Antibody variants against a DUF3775 domain-containing protein

The target is a DUF3775 domain-containing protein from Rhodobacterales: MLDISLAKIVRVIALAREYGSDGVSTRRYISELNEDEQSSLVALMWVGRGSYAPDDIEEARRLAVAEHTAPTETYLGGEPQLADMLEDGLDAMEINVADAEDHLRERP

The starting Fv, with heavy chain (HC) and light chain (LC) each numbered sequentially, is: VH: QVQLVQSGAEVKKPGASVKVSCKASGYTFDYRRIHWVRQAPGQGLEWMGEISFYNGKTNYNEKFNTRVTMTRDTSTSTVYMELSSLRSEDTAVYYCVLFLRSPYDPPGSYWGQGTTVTVSS VL: DIQLTQSPSFLSASVGDRVTITCSASTSIKSLEWYQQKPGKAPKLLIYTISNLQSGVPSRFSGSGSGTEFTLTISSLQPEDFATYYCHQDWTRPSTFGQGTKLEIK

The predicted pose of the binder on its target:
Amino acid sequence: MLDISLAKIVRVIALAREYGSDGVSTRRYISELNEDEQSSLVALMWVGRGSYAPDDIEEARRLAVAEHTAPTETYLGGEPQLADMLEDGLDAMEINVADAEDHLRERP
Amino acid sequence: QVQLVQSGAEVKKPGASVKVSCKASGYTFDYRRIHWVRQAPGQGLEWMGEISFYNGKTNYNEKFNTRVTMTRDTSTSTVYMELSSLRSEDTAVYYCVLFLRSPYDPPGSYWGQGTTVTVSS
Amino acid sequence: DIQLTQSPSFLSASVGDRVTITCSASTSIKSLEWYQQKPGKAPKLLIYTISNLQSGVPSRFSGSGSGTEFTLTISSLQPEDFATYYCHQDWTRPSTFGQGTKLEIK
């Protein structure tokens, strides 16, 4: 189970696609997320990359916390395919993005 | 450096049990799973199951579910695989394996040296 | 359970040949490994997550594929490459291996 809202995941994807994974706006947004949200993003990216099976998401989150050696925005910013991997992770977790996109379209 | 060191070869009679140990060295094992894979003479690789160092949870291949038990001792970084009601077809080399998909760098696959178990009358 | 079926089961080739081994999964998977095993030794990881070359493995080895079809390619076969090759998945439990491909150097 991920401890981050779908809307925030979609926001990171959108920022990474527009500004790049290492872009100032992308890194700043990630840096302002709490530890549980950041570890959820890392674990989701690992599932999307094929490093962890979807059923192992909780183990991946624990490892993301326990073994990280750099700020999460630095780690994720070093992955040029971050947006694709997060989308692939959502797909592997069978999470419906359409509801979040509808929600985001109604925001100012 | 990651190392997996297994206990020595065993000769058993049908119906007996065997318990193979696998001692892991390295600081990163606290959140890892150890897998067990066996290989009968001239045959392919067969996954038997896995155990988590973190909480001791196991997943067993259904083929072995009633005969295999895996345990761990976190104080010695050791896992154990016990196979009961041995048959001649259980004659194989048994490997403990860490499939390290490092979240941070680099991934690896670490295999114990193997433990030969021979089941014969 | 996901079955991995390798083709061919046996292959004889000459030094310098390009060799391709295939692995077919019974359902779609997003991760697959390739292992090399020589007699009397534990398997050695060559390729992880479909296409990534493990450190210390010669660049003549490559992996590719997606969905249900995956390949291991040796671009120029060397004498030390005679071995048995296995594909492996740990995407879905139970973890499974292909039946193996024995490669003999002519």
């Amino acid at each position: 189970m991920l401890d981050i809202s779908l809307a925030k995941i979609v926001r990171v994807i959108a920022l990474a696609r527009e500004y790049g994974s290492d872009g100032v706006s992308t890194r700043r947004y990630i840096s302002e997320l709490n530890e549980d949200e950041q570890s959820s993003l890392v674990a989701l990216m690992w599932v999307g990359r094929g490093s962890y099976a979807p059923d192992d998401i909780e183990e991946a989150r624990r490892l993301a916390v326990a073994e990280h050696t750099a700020p999460t925005e630095t780690y994720l910013g070093g992955e040029p395919q971050l947006a694709d991997m997060l989308e692939d992770g959502l797909d592997a977790m069978e999470i419906n993005v359409a509801d979040a996109e509808d929600h985001l379209r109604e925001r100012p | 450096q990651v190392q997996l060191v297994q206990s020595g070869a065993e000769v058993k009679k049908p119906g007996a049990s065997v318990k193979v140990s696998c001692k892991a060295s390295g600081y990163t094992f606290d959140y890892r799973r150890i897998h067990w894979v066996r290989q009968a003479p001239g045959q392919g690789l067969e996954w038997m199951g896995e155990i988590s160092f973190y909480n001791g949870k196991t997943n067993y291949n259904e083929k072995f579910n009633t005969r295999v038990t895996m345990t761990r001792d976190t104080s010695t970084s050791t896992v154990y695989m016990e196979l009961s009601s041995l048959r001649s077809e259980d004659t194989a080399v048994y490997y403990c394996v860490l499939f390290l998909r490092s979240p941070y760098d680099p991934p690896g696959s670490y295999w114990g040296q193997g433990t030969t178990v021979t089941v014969s009358s | 359970d996901i079955q991995l079926t390798q083709s061919p089961s046996f292959l004889s080739a000459s030094v310098g040949d390009r060799v391709t081994i295939t692995c077919s999964a019974s359902t779609s998977i997003k991760s697959l490994e390739w292992y090399q095993q020589k007699p009397g030794k534990a398997p050695k990881l060559l390729i992880y997550t479909i296409s990534n070359l493990q450190s210390g493995v010669p660049s003549r080895f490559s992996g590719s594929g997606s969905g249900t079809e995956f390949t291991l390619t040796i671009s120029s076969l060397q004498p030390e490459d005679f071995a048995t090759y296995y594909c492996h998945q740990d995407w879905t439990r139970p973890s499974t291996f292909g039946q193996g491909t024995k490669l003999e150097i002519k």

The structures here are computed rather than measured, so every effect on binding is a prediction.

Does swapping W to Y at LC position 91, where tryptophan lies against the target's G50, Y52, A53, P54 and A92, strengthen the hold? No, predicted binding gets much weaker. The antibody no longer has a reliable placement, perhaps because tyrosine's smaller, more polar ring cannot cover the same surface.

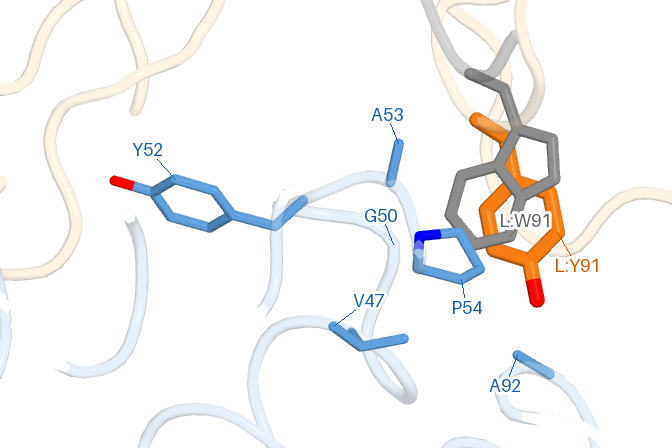
LC W91Y beside target G50, Y52, P54 and A92, with the old side chain gray, the new one orange and target residues blue. Dashes in these pictures mark polar contacts in a single prediction; some don't hold up in repeat predictions, and the text doesn't count them.

LC S31 touches target G50 and hydrogen-bonds to its backbone. Is S to T at position 31 an improvement or a regression? A large predicted regression, with no dependable binding arrangement. Threonine keeps the hydroxyl, so its extra methyl may crowd this close approach to the target's loop.

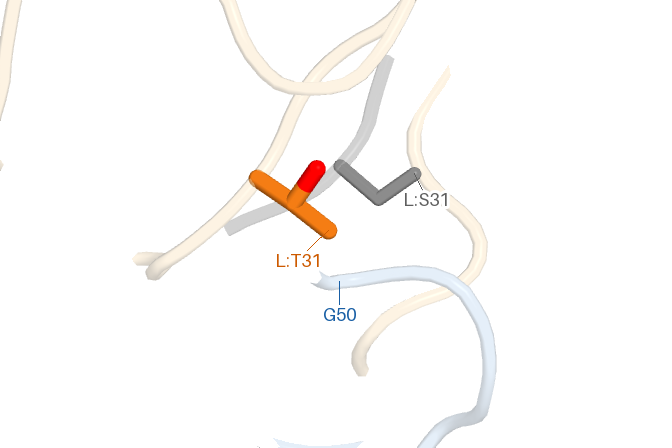
LC S31T beside target G50.

HC Y104 rests against target W46, A64, E67, H68 and Y75. Would you expect Y to V at position 104 to loosen the hold? No, the modelled hold is about unchanged, and the swap is not kept. Valine touches target W46, L63 and E67, while HC R32, HC R101 and LC S31 each lose a contact. A small hydrophobic group apparently suffices, though the contacts do not explain why these losses cost so little.

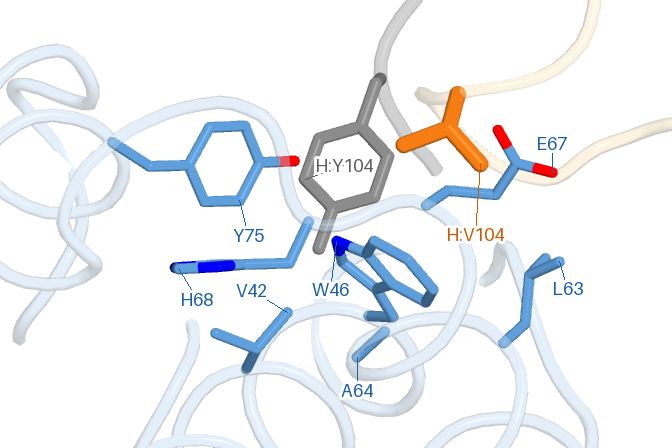
HC Y104V among target W46, L63, E67, H68 and Y75.

Could you say whether the binder attaches better after Y to R at HC position 104, replacing that same ring near target W46 and E67? No, it is predicted to attach less well, and its placement becomes uncertain. Pairing with E67 might seem attractive, but a charged group probably suits the neighboring aromatic surface poorly.

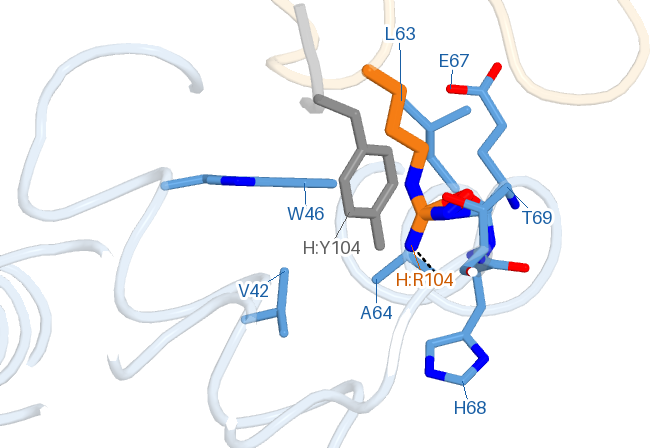
HC Y104R near target W46, E67 and H68.

I only have budget for variants that improve binding. Does Y to N at HC position 104, again replacing the ring against target W46 and Y75, qualify? It doesn't; computed binding falls sharply, and no convincing complex emerges. Asparagine is close to valine in size but polar, which suggests that hydrophobic character matters here more than bulk.

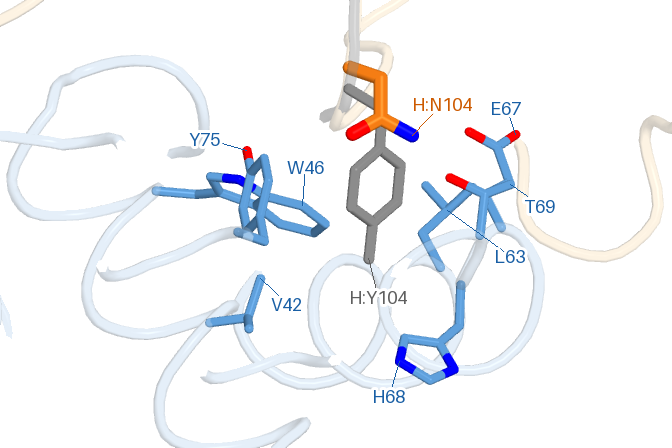
HC Y104N near target W46, H68 and Y75.

HC R33 forms salt bridges with target D56 and E59, and HC R101 touches target S51. Does R to L at position 33, with R to N at position 101, strengthen binding? No, predicted binding is far weaker, and the docking is unreliable. Removing two positive charges opposite an acidic target is a plausible cause, though neither swap can be blamed individually.

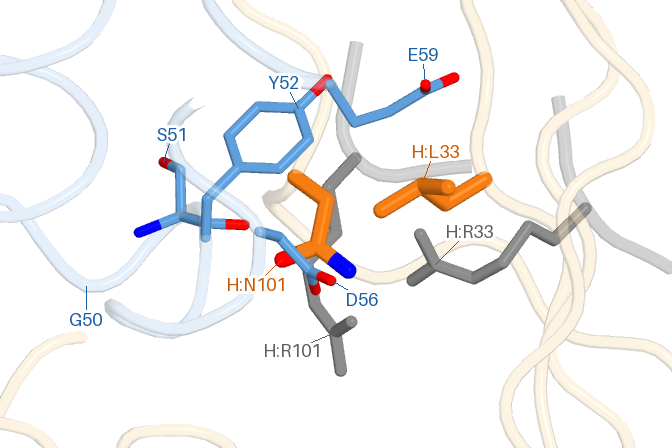
HC R33L and R101N near target S51, D56 and E59.

Is P to G at HC position 103, where proline leans on target W46, an improvement or a regression? A large predicted improvement, and this variant becomes the running best. The glycine backbone hydrogen-bonds to target R49 and Y75. HC S102 gains a backbone hydrogen bond to R49 and HC Y104 reaches target V42, although LC S31 sits less snugly against G50. Glycine's flexibility and lack of a side chain probably let the loop settle closer.

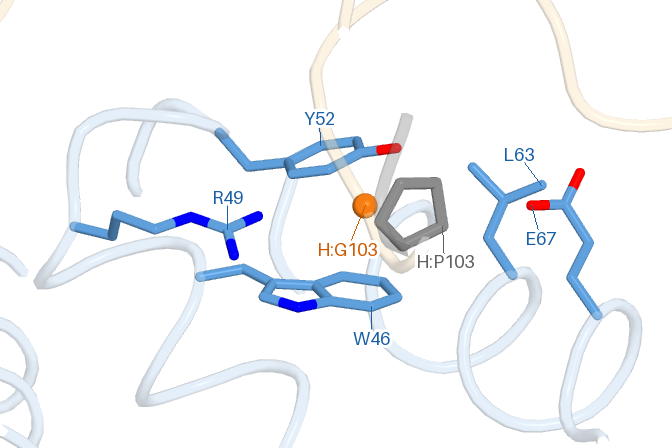
HC P103G near target W46, R49 and Y52.

In the running best, HC R32 touches target L63, hydrogen-bonds to Y52 and forms a salt bridge with E67. Would you expect R to H at position 32 to loosen the hold? No, the predicted hold is much the same, and arginine stays. Histidine retains only the L63 contact, so the polar links may add little, perhaps because water competes for them.

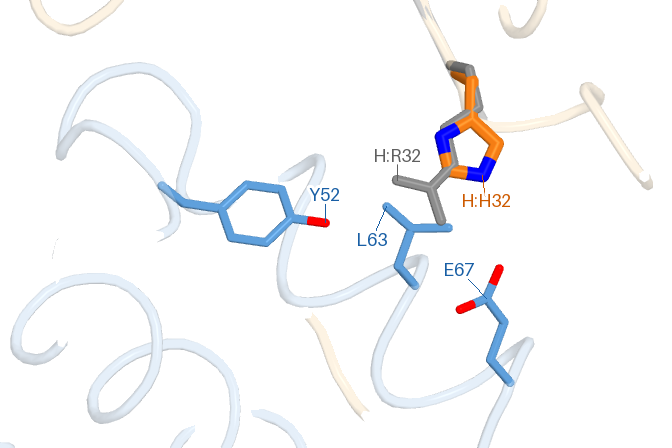
HC R32H beside target Y52, L63 and E67.

LC R93 makes a salt bridge with target D56. After R to H at position 93, does the binder attach better? No, it attaches far less well in the model. Histidine still hydrogen-bonds to D56, but it is shorter and mostly uncharged, suggesting that this site needs a full positive charge.

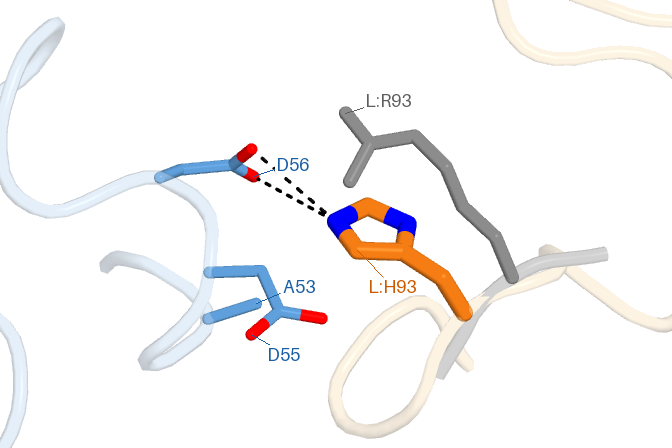
LC R93H near target D55 and D56.

LC T49 touches target G50, while LC R93 pairs with D56. If only gains count, does T to S at position 49 qualify when combined with R to H at position 93? It doesn't; predicted binding drops steeply. Serine makes no lasting contact, and histidine again offers just a hydrogen bond to D56. Since the histidine swap alone causes a large loss, serine's own effect remains unclear.

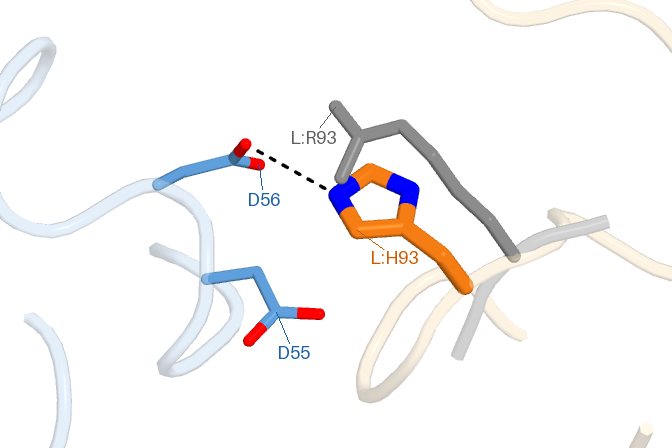
LC R93H, from the variant that also carries LC T49S, near target D55 and D56.

HC Y54 lies against target R62, and the backbone of HC S102 hydrogen-bonds to target R49. Does Y to K at position 54, with S to Y at position 102, strengthen the hold? No, computed binding stays roughly level, and neither swap is kept. Lysine puts a positive charge near R62, while the new tyrosine keeps the backbone bond and also rests against R49. A close approach between the negative HC D105 and target E67 disappears too. Gains and penalties may cancel.

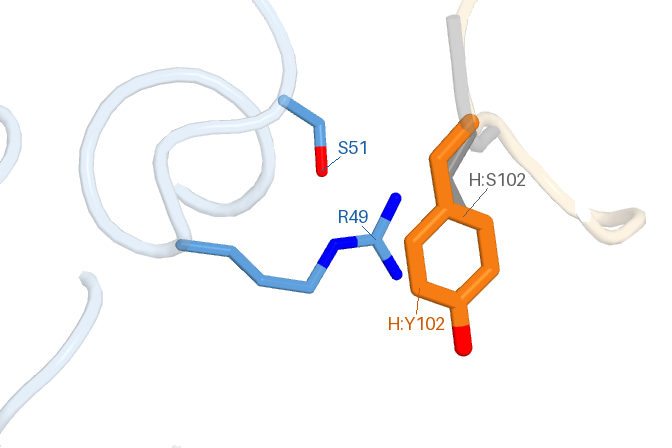
HC S102Y, from the variant that also carries HC Y54K, beside target R49 and S51.

Is G to R at HC position 103, whose backbone bonds to target R49 and Y75, an improvement or a regression over the running best? A large predicted regression, leaving no trustworthy placement. Arginine brings bulk and a positive charge near R49. As with proline, it may prevent the close backbone fit that glycine allows.

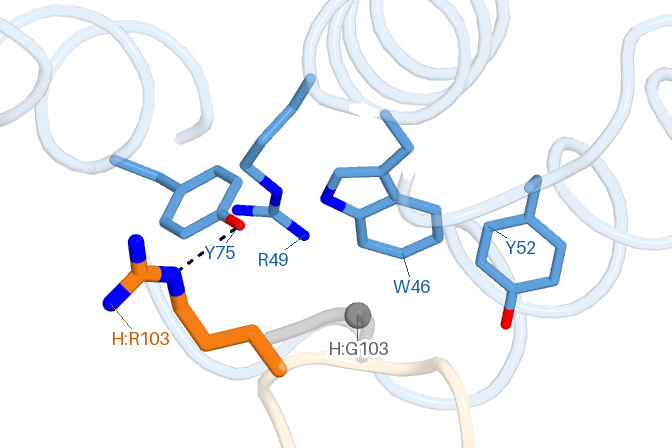
HC G103R among target W46, R49, Y52 and Y75.

HC Y31 now touches target R62, L63 and A66. Would you expect Y to L at position 31 to loosen the hold? No, it is predicted to tighten it, and leucine joins the running best. It keeps R62 and L63 but gives up A66. A compact hydrophobic side chain may fit this helix face better, though the contacts alone do not explain the gain.

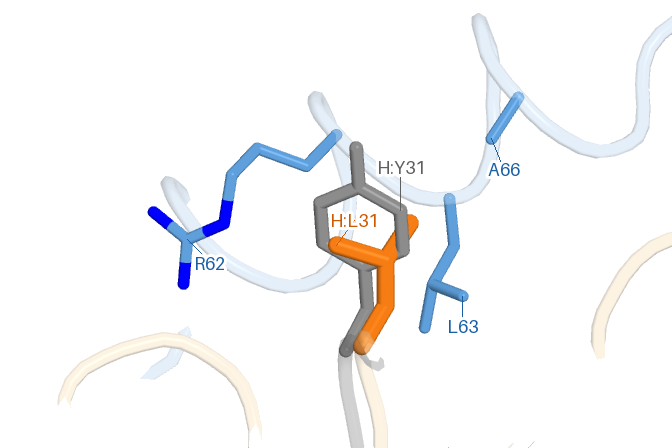
HC Y31L beside target R62, L63 and A66.

HC L31 meets target R62 and L63, and HC R101 now lies against target Y52. Does the binder attach better after L to Y at position 31 and R to L at position 101? No, modelled attachment is far poorer. Tyrosine touches only A66, and L101 trades the Y52 contact for a backbone hydrogen bond to target S51. HC S102 loses its bond to R49, while LC S31 nestles against G50 again. Undoing the favorable leucine at 31 probably explains some of the drop, and a shifted loop around 101 may add to it.

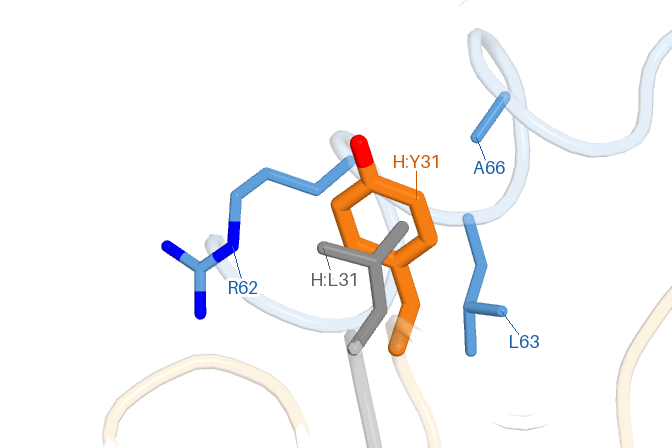
HC L31Y, from the variant that also carries HC R101L, beside target R62, L63 and A66.

HC R101 rests against target Y52, and LC D90 only grazes target A53. With a budget for gains alone, do R to P at HC position 101 and D to F at LC position 90 qualify together? They do; predicted binding goes up, and both are carried forward. Proline keeps the Y52 contact, phenylalanine lies against target S51 and Y52, and LC S31 regains its snug fit with G50. Proline may steady the antibody loop while phenylalanine adds nonpolar cover, but their contributions cannot be separated.

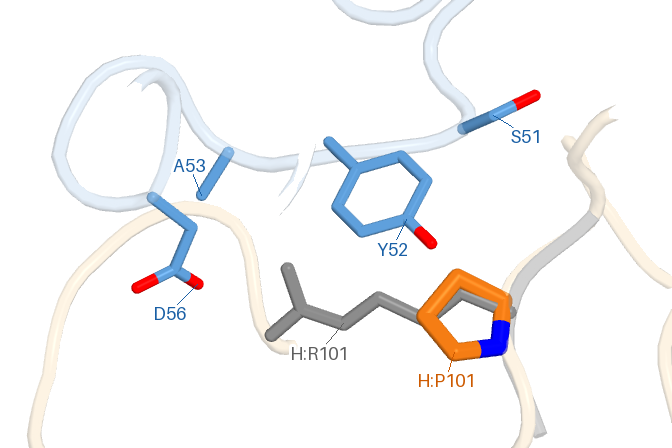
HC R101P, from the variant that also carries LC D90F, near target S51, Y52 and A53.

The best design overall carries HC Y31L, R101P and P103G with LC D90F, and is predicted to bind far better than the start, with a confidently modelled interface: VH: QVQLVQSGAEVKKPGASVKVSCKASGYTFDLRRIHWVRQAPGQGLEWMGEISFYNGKTNYNEKFNTRVTMTRDTSTSTVYMELSSLRSEDTAVYYCVLFLPSGYDPPGSYWGQGTTVTVSS VL: DIQLTQSPSFLSASVGDRVTITCSASTSIKSLEWYQQKPGKAPKLLIYTISNLQSGVPSRFSGSGSGTEFTLTISSLQPEDFATYYCHQFWTRPSTFGQGTKLEIK

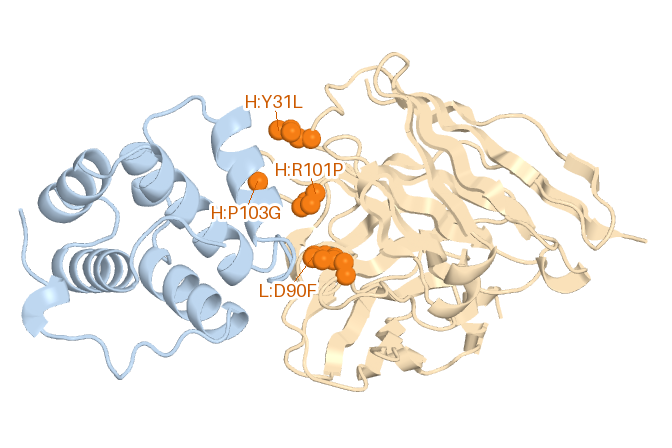
The final complex, with the target pale blue, the binder pale orange and the changed side chains as orange spheres.

What does this target want from a binder? Over its loop from G50 to P54, the predictions favor a broad tryptophan at LC 91 and a small serine at LC 31, with HC P101 and LC F90 as a pair around Y52. Near target R49 and Y75, they favor glycine at HC 103 and the backbone hydrogen bonds it permits. HC 104 needs hydrophobic character against W46, from tyrosine or valine, and leucine suits HC 31 against L63. Target D56 calls for arginine at LC 93, and HC R33 is probably worth keeping opposite D56 and E59, though it is never changed alone.

The predictions argue against tyrosine at LC 91, threonine at LC 31, histidine at LC 93, proline or arginine at HC 103, and asparagine or arginine at HC 104.